A proline, set between a cysteine and a phenylalanine where a loop turns into a helix, marked this site on the target, a GST N-terminal domain-containing protein from Coriobacteriales.

Target sequence: MAEKTLELYIKDGCPFCHKVLSFMKKNGIELPLHNISRSEEDLNHLVEVGGERQVPCLFIDGAPLYESGDIVAYLAKEFAVGATSADEAAPAGGVCTIGGGCSF

Starting 91-residue minibinder: SPMIEAVVEEYVSKFLKTGDPQEMVDGLRKVARVLGVEDSDRYRDILSDYKKMSKKEWLKFDEEDLKDVMRDSAAALAEEAIKLGLLPPNS

Computed backbone of the complex, before any changes:
């Protein structure tokens, strides 16, 4: 698997930021975090590369990805989440084919 | 915290019933008041983010996500309260 540098930029109490953080925690994903509320250097970097003080922002090999939904989708794909934890438990009856012929 | 959880539940329920984003804002203010951090820059920063969220953006979250949003904000404010000596570290 190709090695990527992933770093997440957040700020204190940001509603969209904590959605990304909650997804990471639920799925055991750990990334370096940069908090622009606590670091002017991090804020300046975010503005220089992304053009705005907008968070959450995921840097992927130095390129910014904005929007919490897009970030969650990227992380799910990169860490193979969601592909194995589909919306439902395994079927209790398995796959049913003809007239109630279920494989259990 | 039971008190914080009760605030979260009350105001998320009010938002879901009314559709008024002010309920989420009011819930955040109540949390800050309970924790004694209404005058902090951290509260003001979080409040600004809540006020930037439109009704449509809030409605993209389901009920548990809405609660988690406010719970995560409450955790940030509790950290501020601990830093200010208003709460012990394992509150």
């Amino acid at each position: 698997m190709a090695e990527k540098t992933l770093e997440l930029y957040i700020k204190d109490g940001c509603p969209f930021c904590h959605k990304v953080l909650s997804f990471m925690k639920k799925n055991g994903i750990e990334l370096p975090l940069h908090n622009i509320s606590r670091s002017e250097e991090d804020l300046n970097h975010l503005v220089e590369v992304g053009g705005e003080r907008q968070v959450p922002c995921l840097f992927i090999d130095g390129a910014p990805l904005y929007e919490s939904g897009d970030i969650v989708a990227y992380l799910a794909k990169e860490f193979a989440v969601g592909a194995t934890s589909a919306d439902e438990a395994a079927p209790a009856g398995g796959v049913c084919t003809i007239g109630g012929g279920c494989s259990f | 915290s039971p008190m914080i959880e009760a605030v979260v539940e009350e105001y998320v329920s009010k938002f879901l019933k009314t559709g008024d984003p002010q309920e989420m804002v009011d819930g955040l203010r109540k949390v800050a008041r309970v924790l004694g951090v209404e005058d902090s820059d951290r509260y003001r920063d979080i409040l600004s983010d809540y006020k930037k969220m439109s009704k449509k953006e809030w409605l993209k979250f389901d009920e548990e996500d809405l609660k988690d949003v406010m719970r995560d904000s409450a955790a940030a404010l509790a950290e501020e309260a601990i830093k200010l000596g208003l709460l012990p570290p394992n509150s």

Both the structures and the shifts in binding described here came from computation, and none was checked by experiment.

In the starting model, that proline, P15, lay against binder residues D49, Y50, M53 and V69. The target's helical surface continued through F16, H18, K19, S22 and K26, while its loops presented K11, D12, G13 and R38. Each mutant was made from, and compared with, the best design so far, called the template.

## Mutant 1: M53Q

For binding to the target, M53Q was predicted to be neutral. The methionine, in a binder loop, had rested on target P15 and F16; glutamine held on to F16 alone. Its fairly long side chain may have been an adequate substitute, but the template stayed unchanged.

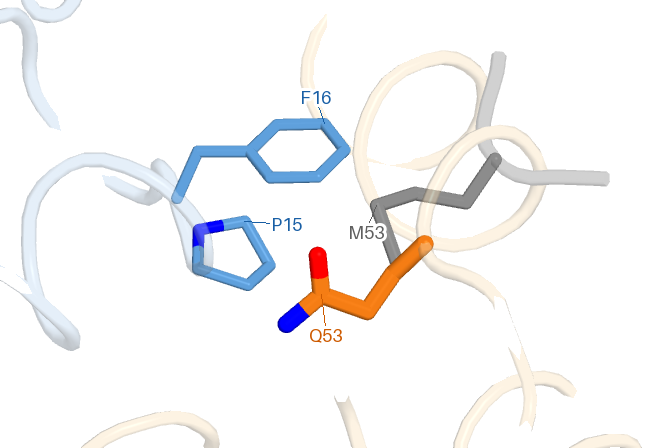
M53Q beside target P15 and F16, with the old side chain gray, the new one orange and target residues blue. These views use one predicted model apiece and draw its polar contacts as dashes; the text follows the consensus of the predictions, so the two can differ.

## Mutant 2: V69Y

For this binder, V69Y hindered predicted binding and was dropped. The valine in helix 5 had fitted against target P15 and H18, whereas the tyrosine could not be placed reliably. The ring may have been too large for the space.

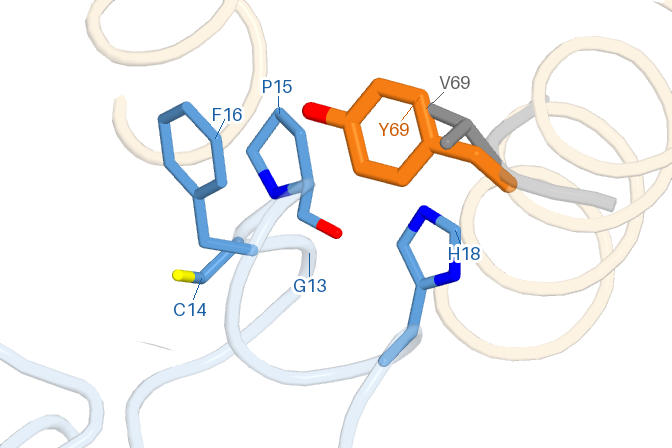
V69Y laid onto the earlier design's pose, with target G13, C14, P15, F16 and H18.

## Mutant 3: I46Y

I46Y was neutral for modelled binding. The isoleucine in helix 3 had touched target G13; tyrosine did too, while also lying against target D12 and hydrogen-bonding to its backbone. The added contacts brought no clear benefit, so isoleucine remained.

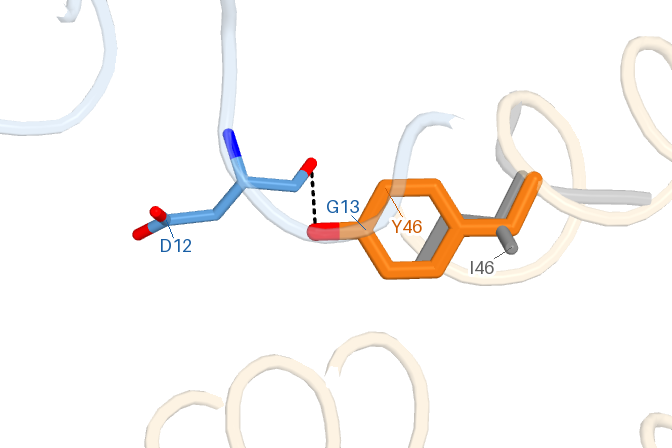
I46Y near target D12 and G13, with the old binder laid onto the new pose.

## Mutant 4: R42K

With R42K introduced, what we saw was tighter predicted binding. The arginine in helix 3 had only grazed target D12, but lysine formed a salt bridge with it. Elsewhere, binder A76 met target D12 and binder D62 paired with target K26, although binder K60 came near the like-charged target K19. The new charge pairs plausibly outweighed that repulsion, and this mutant became the template.

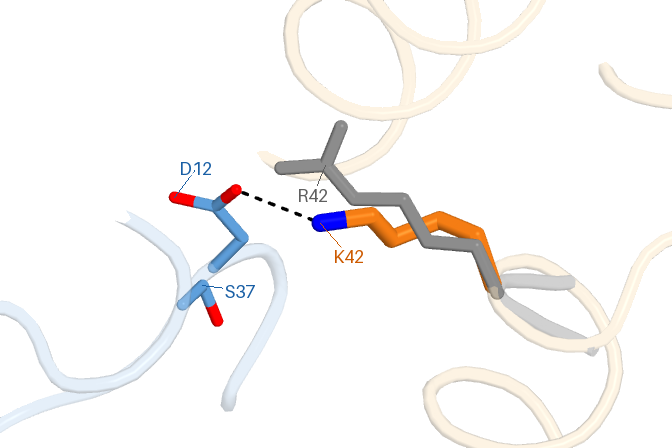
R42K near target D12 and S37, with the old binder laid onto the new pose.

## Mutant 5: D65F

With D65F, computed binding suffered badly. The aspartate in helix 5 had made a hydrogen bond to target S22 and a salt bridge to target K26. Phenylalanine lay against target H18 and S22 but could supply neither polar interaction, and binder D62 lost its bridge to K26 too. This patch seemed to need a carboxylate, and D65 stayed.

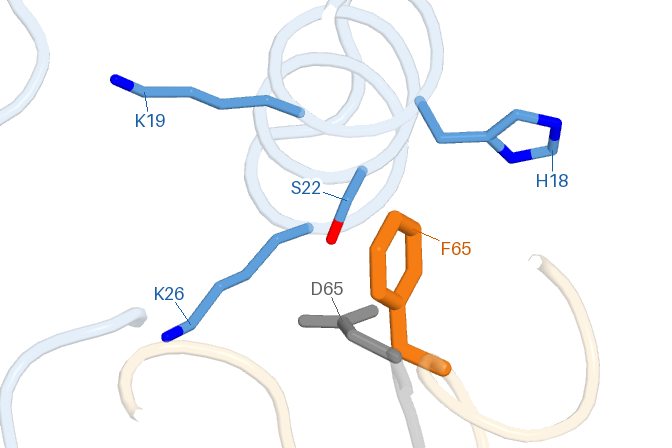
D65F with target H18, K19, S22 and K26.

## Mutant 6: D62Y

The model suggested that D62Y hindered recognition of the target. The loop aspartate's salt bridge to target K26 gave way to a glancing tyrosine contact, and the binder also lost contacts with target G13, F16 and H18, while gaining one with P15. Removing the charge probably contributed, and the mutation was discarded.

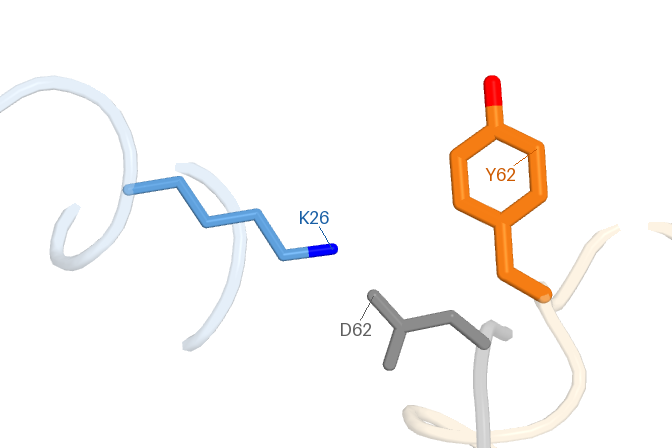
D62Y beside target K26.

## Mutant 7: K60D

For predicted binding to the target, K60D was beneficial. The lysine in helix 4 had sat close to target K19; aspartate turned that repulsion into a salt bridge, and a backbone hydrogen bond appeared between binder E57 and the same lysine. Charge reversal was the likely explanation. K60D joined R42K in the template.

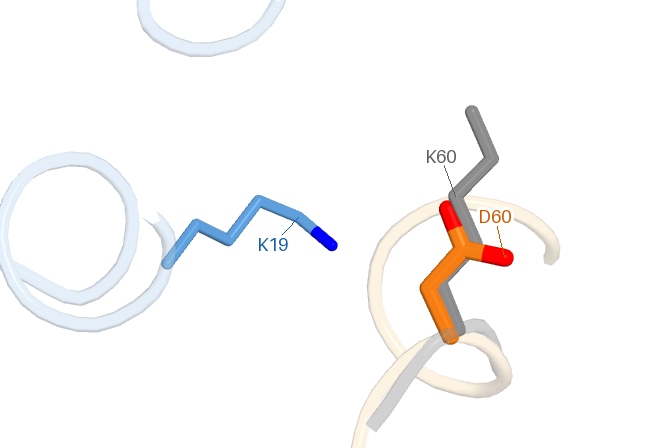
K60D beside target K19.

## Mutant 8: P88K

For this binder, P88K was binding-neutral in the model. Neither proline nor lysine made lasting contact with the target from this loop position, and the mutation was not kept.

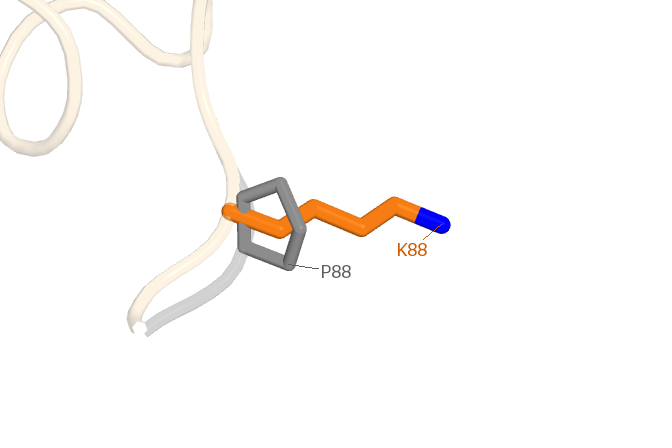
P88K, with no target residue near enough to draw.

## Mutant 9: S73Q

S73Q was strongly unfavorable for predicted binding. The serine in helix 5 had just brushed target G13; glutamine pressed against it and hydrogen-bonded to its backbone. However, binder K52 left target F16, binder F61 left target H18, and binder E57 exchanged its hydrogen bond to target K19 for contact with F16. The longer side chain may have pushed the binder out of position, and serine was retained.

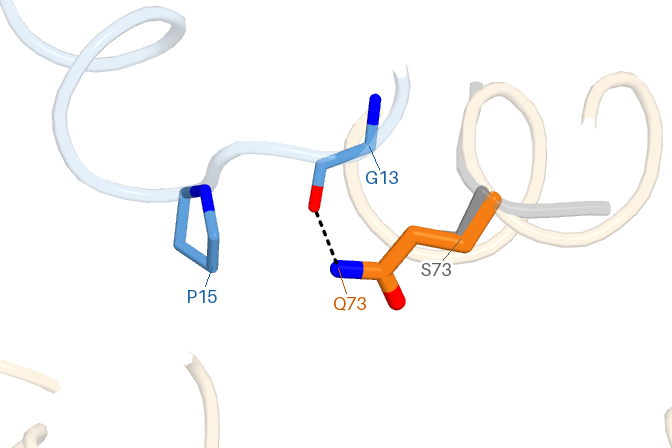
S73Q with target G13 and P15.

## Mutant 10: R44K

When R44K was introduced, computed binding held steady. This helix 3 position kept its positive charge and engaged no target residue consistently with either side chain. The template was unchanged.

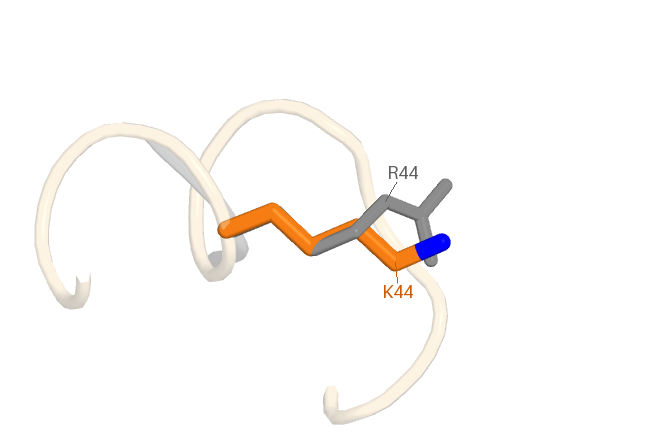
R44K, with no target residue within drawing range.

## Mutant 11: Y50W

In the case of Y50W, predicted binding improved. Like the tyrosine, the tryptophan in helix 3 covered target P15, but it added a hydrogen bond to the backbone of target G13. Aromatic rings suit proline, and the indole apparently placed a donor well too.

Binder D65 also gained a hydrogen bond to target H18, while binder D45, D49 and E57 lost contacts with target K11, P15 and K19, respectively. Y50W was carried forward.

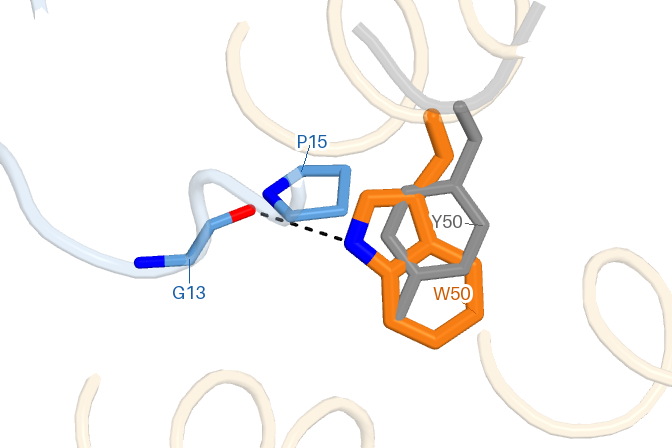
Y50W with target G13 and P15.

## Mutant 12: S73A

The model suggested that S73A did not affect recognition of the target. Alanine skimmed target G13 just as serine had. Taken with the glutamine result, this implied that small size mattered more here than the hydroxyl. The template kept serine.

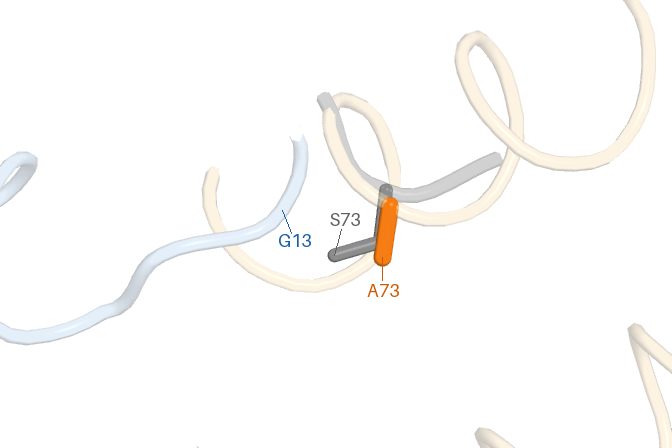
S73A beside target G13.

## Mutant 13: S13D

For binding to the target, S13D was computed to be neutral. This position in binder helix 1 had no persistent target contact before or after, and the added charge was not carried forward.

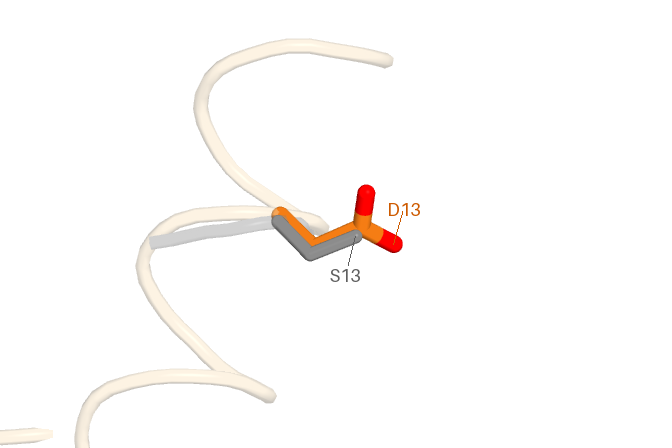
Binder mutation S13D, with no target residue close enough to show.

## Mutant 14: M53T

For this binder, M53T hindered modelled binding and was set aside. Threonine scarcely reached target P15 and F16, which methionine had covered, and amid other rearrangements binder D65 let go of target H18. Since glutamine had been tolerated in an earlier template, the short, branched shape seemed a likelier cause than polarity.

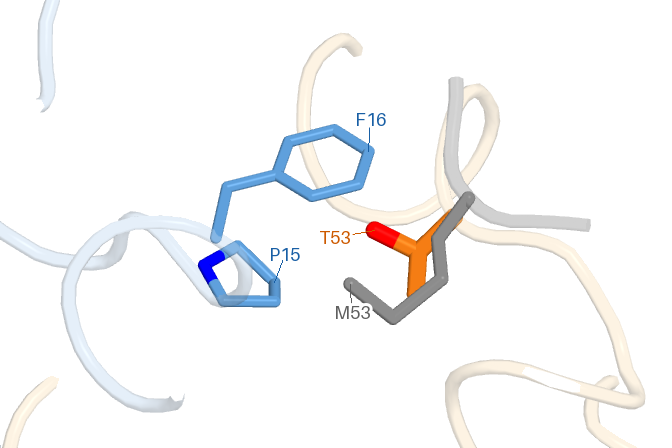
M53T with target P15 and F16.

## Mutant 15: F61V

F61V was highly unfavorable for predicted binding. The loop phenylalanine had leaned on target H18 and K19, whereas valine found no stable contact, and binder D65 lost its hydrogen bond to H18. Hydrophobicity without the ring's reach was apparently insufficient, and F61 stayed.

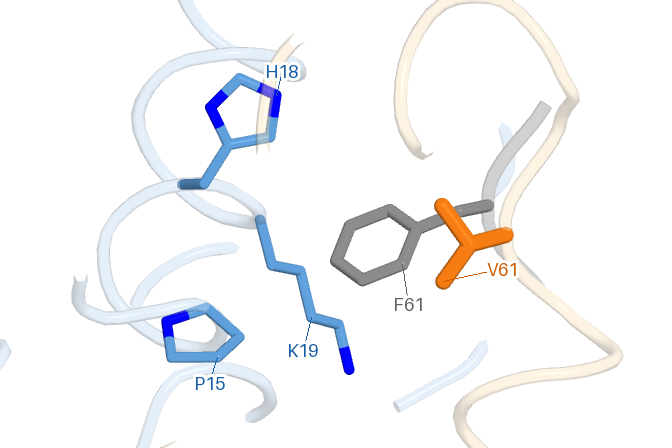
F61V with target P15, H18 and K19.

## Mutant 16: D68Y

Introducing D68Y left predicted binding about steady. From helix 5, tyrosine settled against target H18, which aspartate had hardly reached. Among other shifts, binder E57 gained a salt bridge to target K19, but binder K42 and W50 lost their polar links to target D12 and G13. Gains and losses may have cancelled, and the mutation was not adopted.

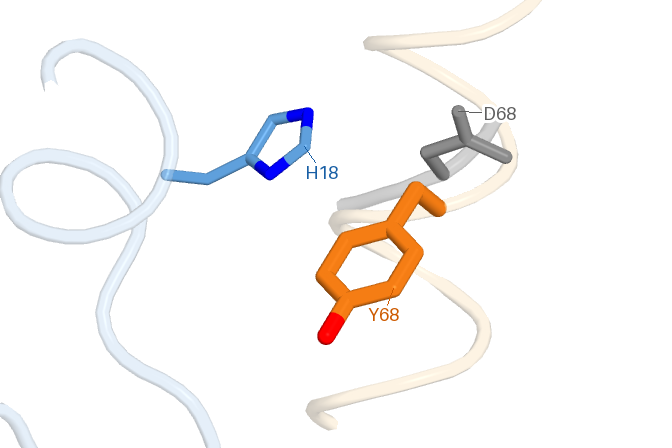
D68Y beside target H18.

## Mutant 17: D49P

As for D49P, modelled binding suffered severely. The aspartate's salt bridge to target K11 was replaced by proline contact with target P15, and binder D65 came away from target H18. Proline could also have distorted helix 3, so the effects of charge and backbone could not be separated. D49 was retained.

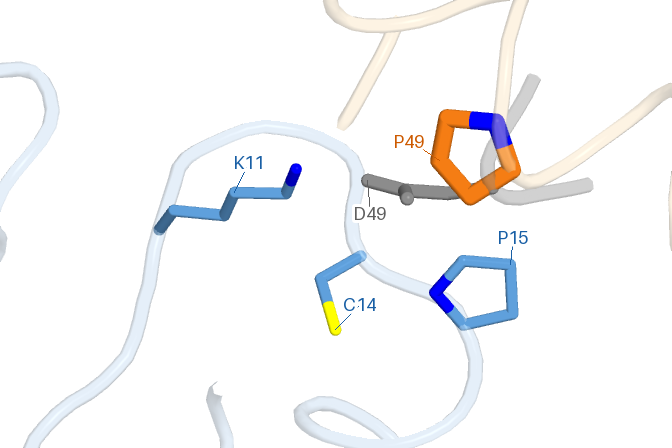
D49P with target K11, C14 and P15.

## Mutant 18: E79I

The model suggested that E79I left recognition of the target essentially unaffected. The glutamate in helix 5 had paired with target R38, while isoleucine had no regular partner. Binder K42 also lost its bridge to target D12, though binder D72 gained a hydrogen bond to target G13. The contacts did not explain why the losses cost so little, and the template stood.

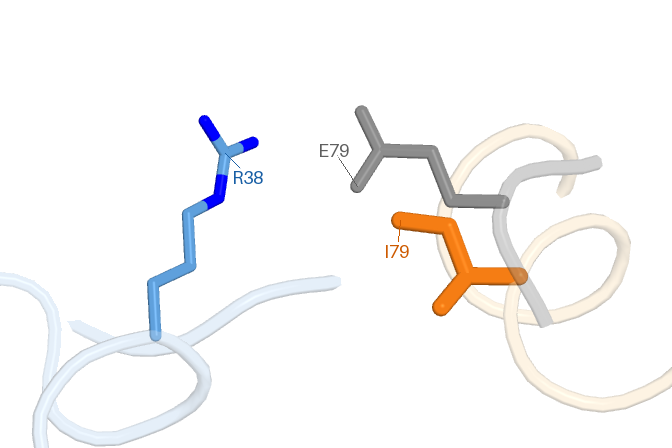
E79I beside target R38.

## What the predictions favored

The best design carried R42K/Y50W/K60D. Its predicted binding was far better than that of the starting design, and its interface was modelled with confidence.

Final sequence: SPMIEAVVEEYVSKFLKTGDPQEMVDGLRKVARVLGVEDSDKYRDILSDWKKMSKKEWLDFDEEDLKDVMRDSAAALAEEAIKLGLLPPNS

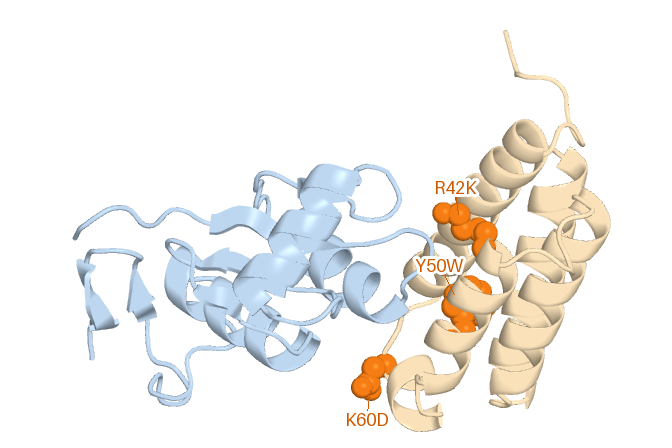
The whole final complex, with the target pale blue, the binder pale orange and the side chains changed by R42K/Y50W/K60D as orange spheres.

At the centre of the site, the predictions favored large binder side chains with reach: tryptophan at 50 for target P15 and the G13 backbone, a long residue at 53 for target F16, and an aromatic ring at 61 for target H18 and K19.

Around these they favored complementary charges: binder K42 for target D12, binder D49 for target K11, and binder D62 and D65 for target K26, with D65 also bonding to target H18 and S22. Aspartate was preferred at binder position 60 as well; its bridge to target K19 did not persist in the final model, so removing the repulsion may have been what counted. Binder positions 46, 68 and 79 tolerated the mutations tried.

The predictions argued against bulk at binder positions 69 and 73, short branched residues at 53 and 61, aromatics in place of the acids at 62 and 65, and proline at 49.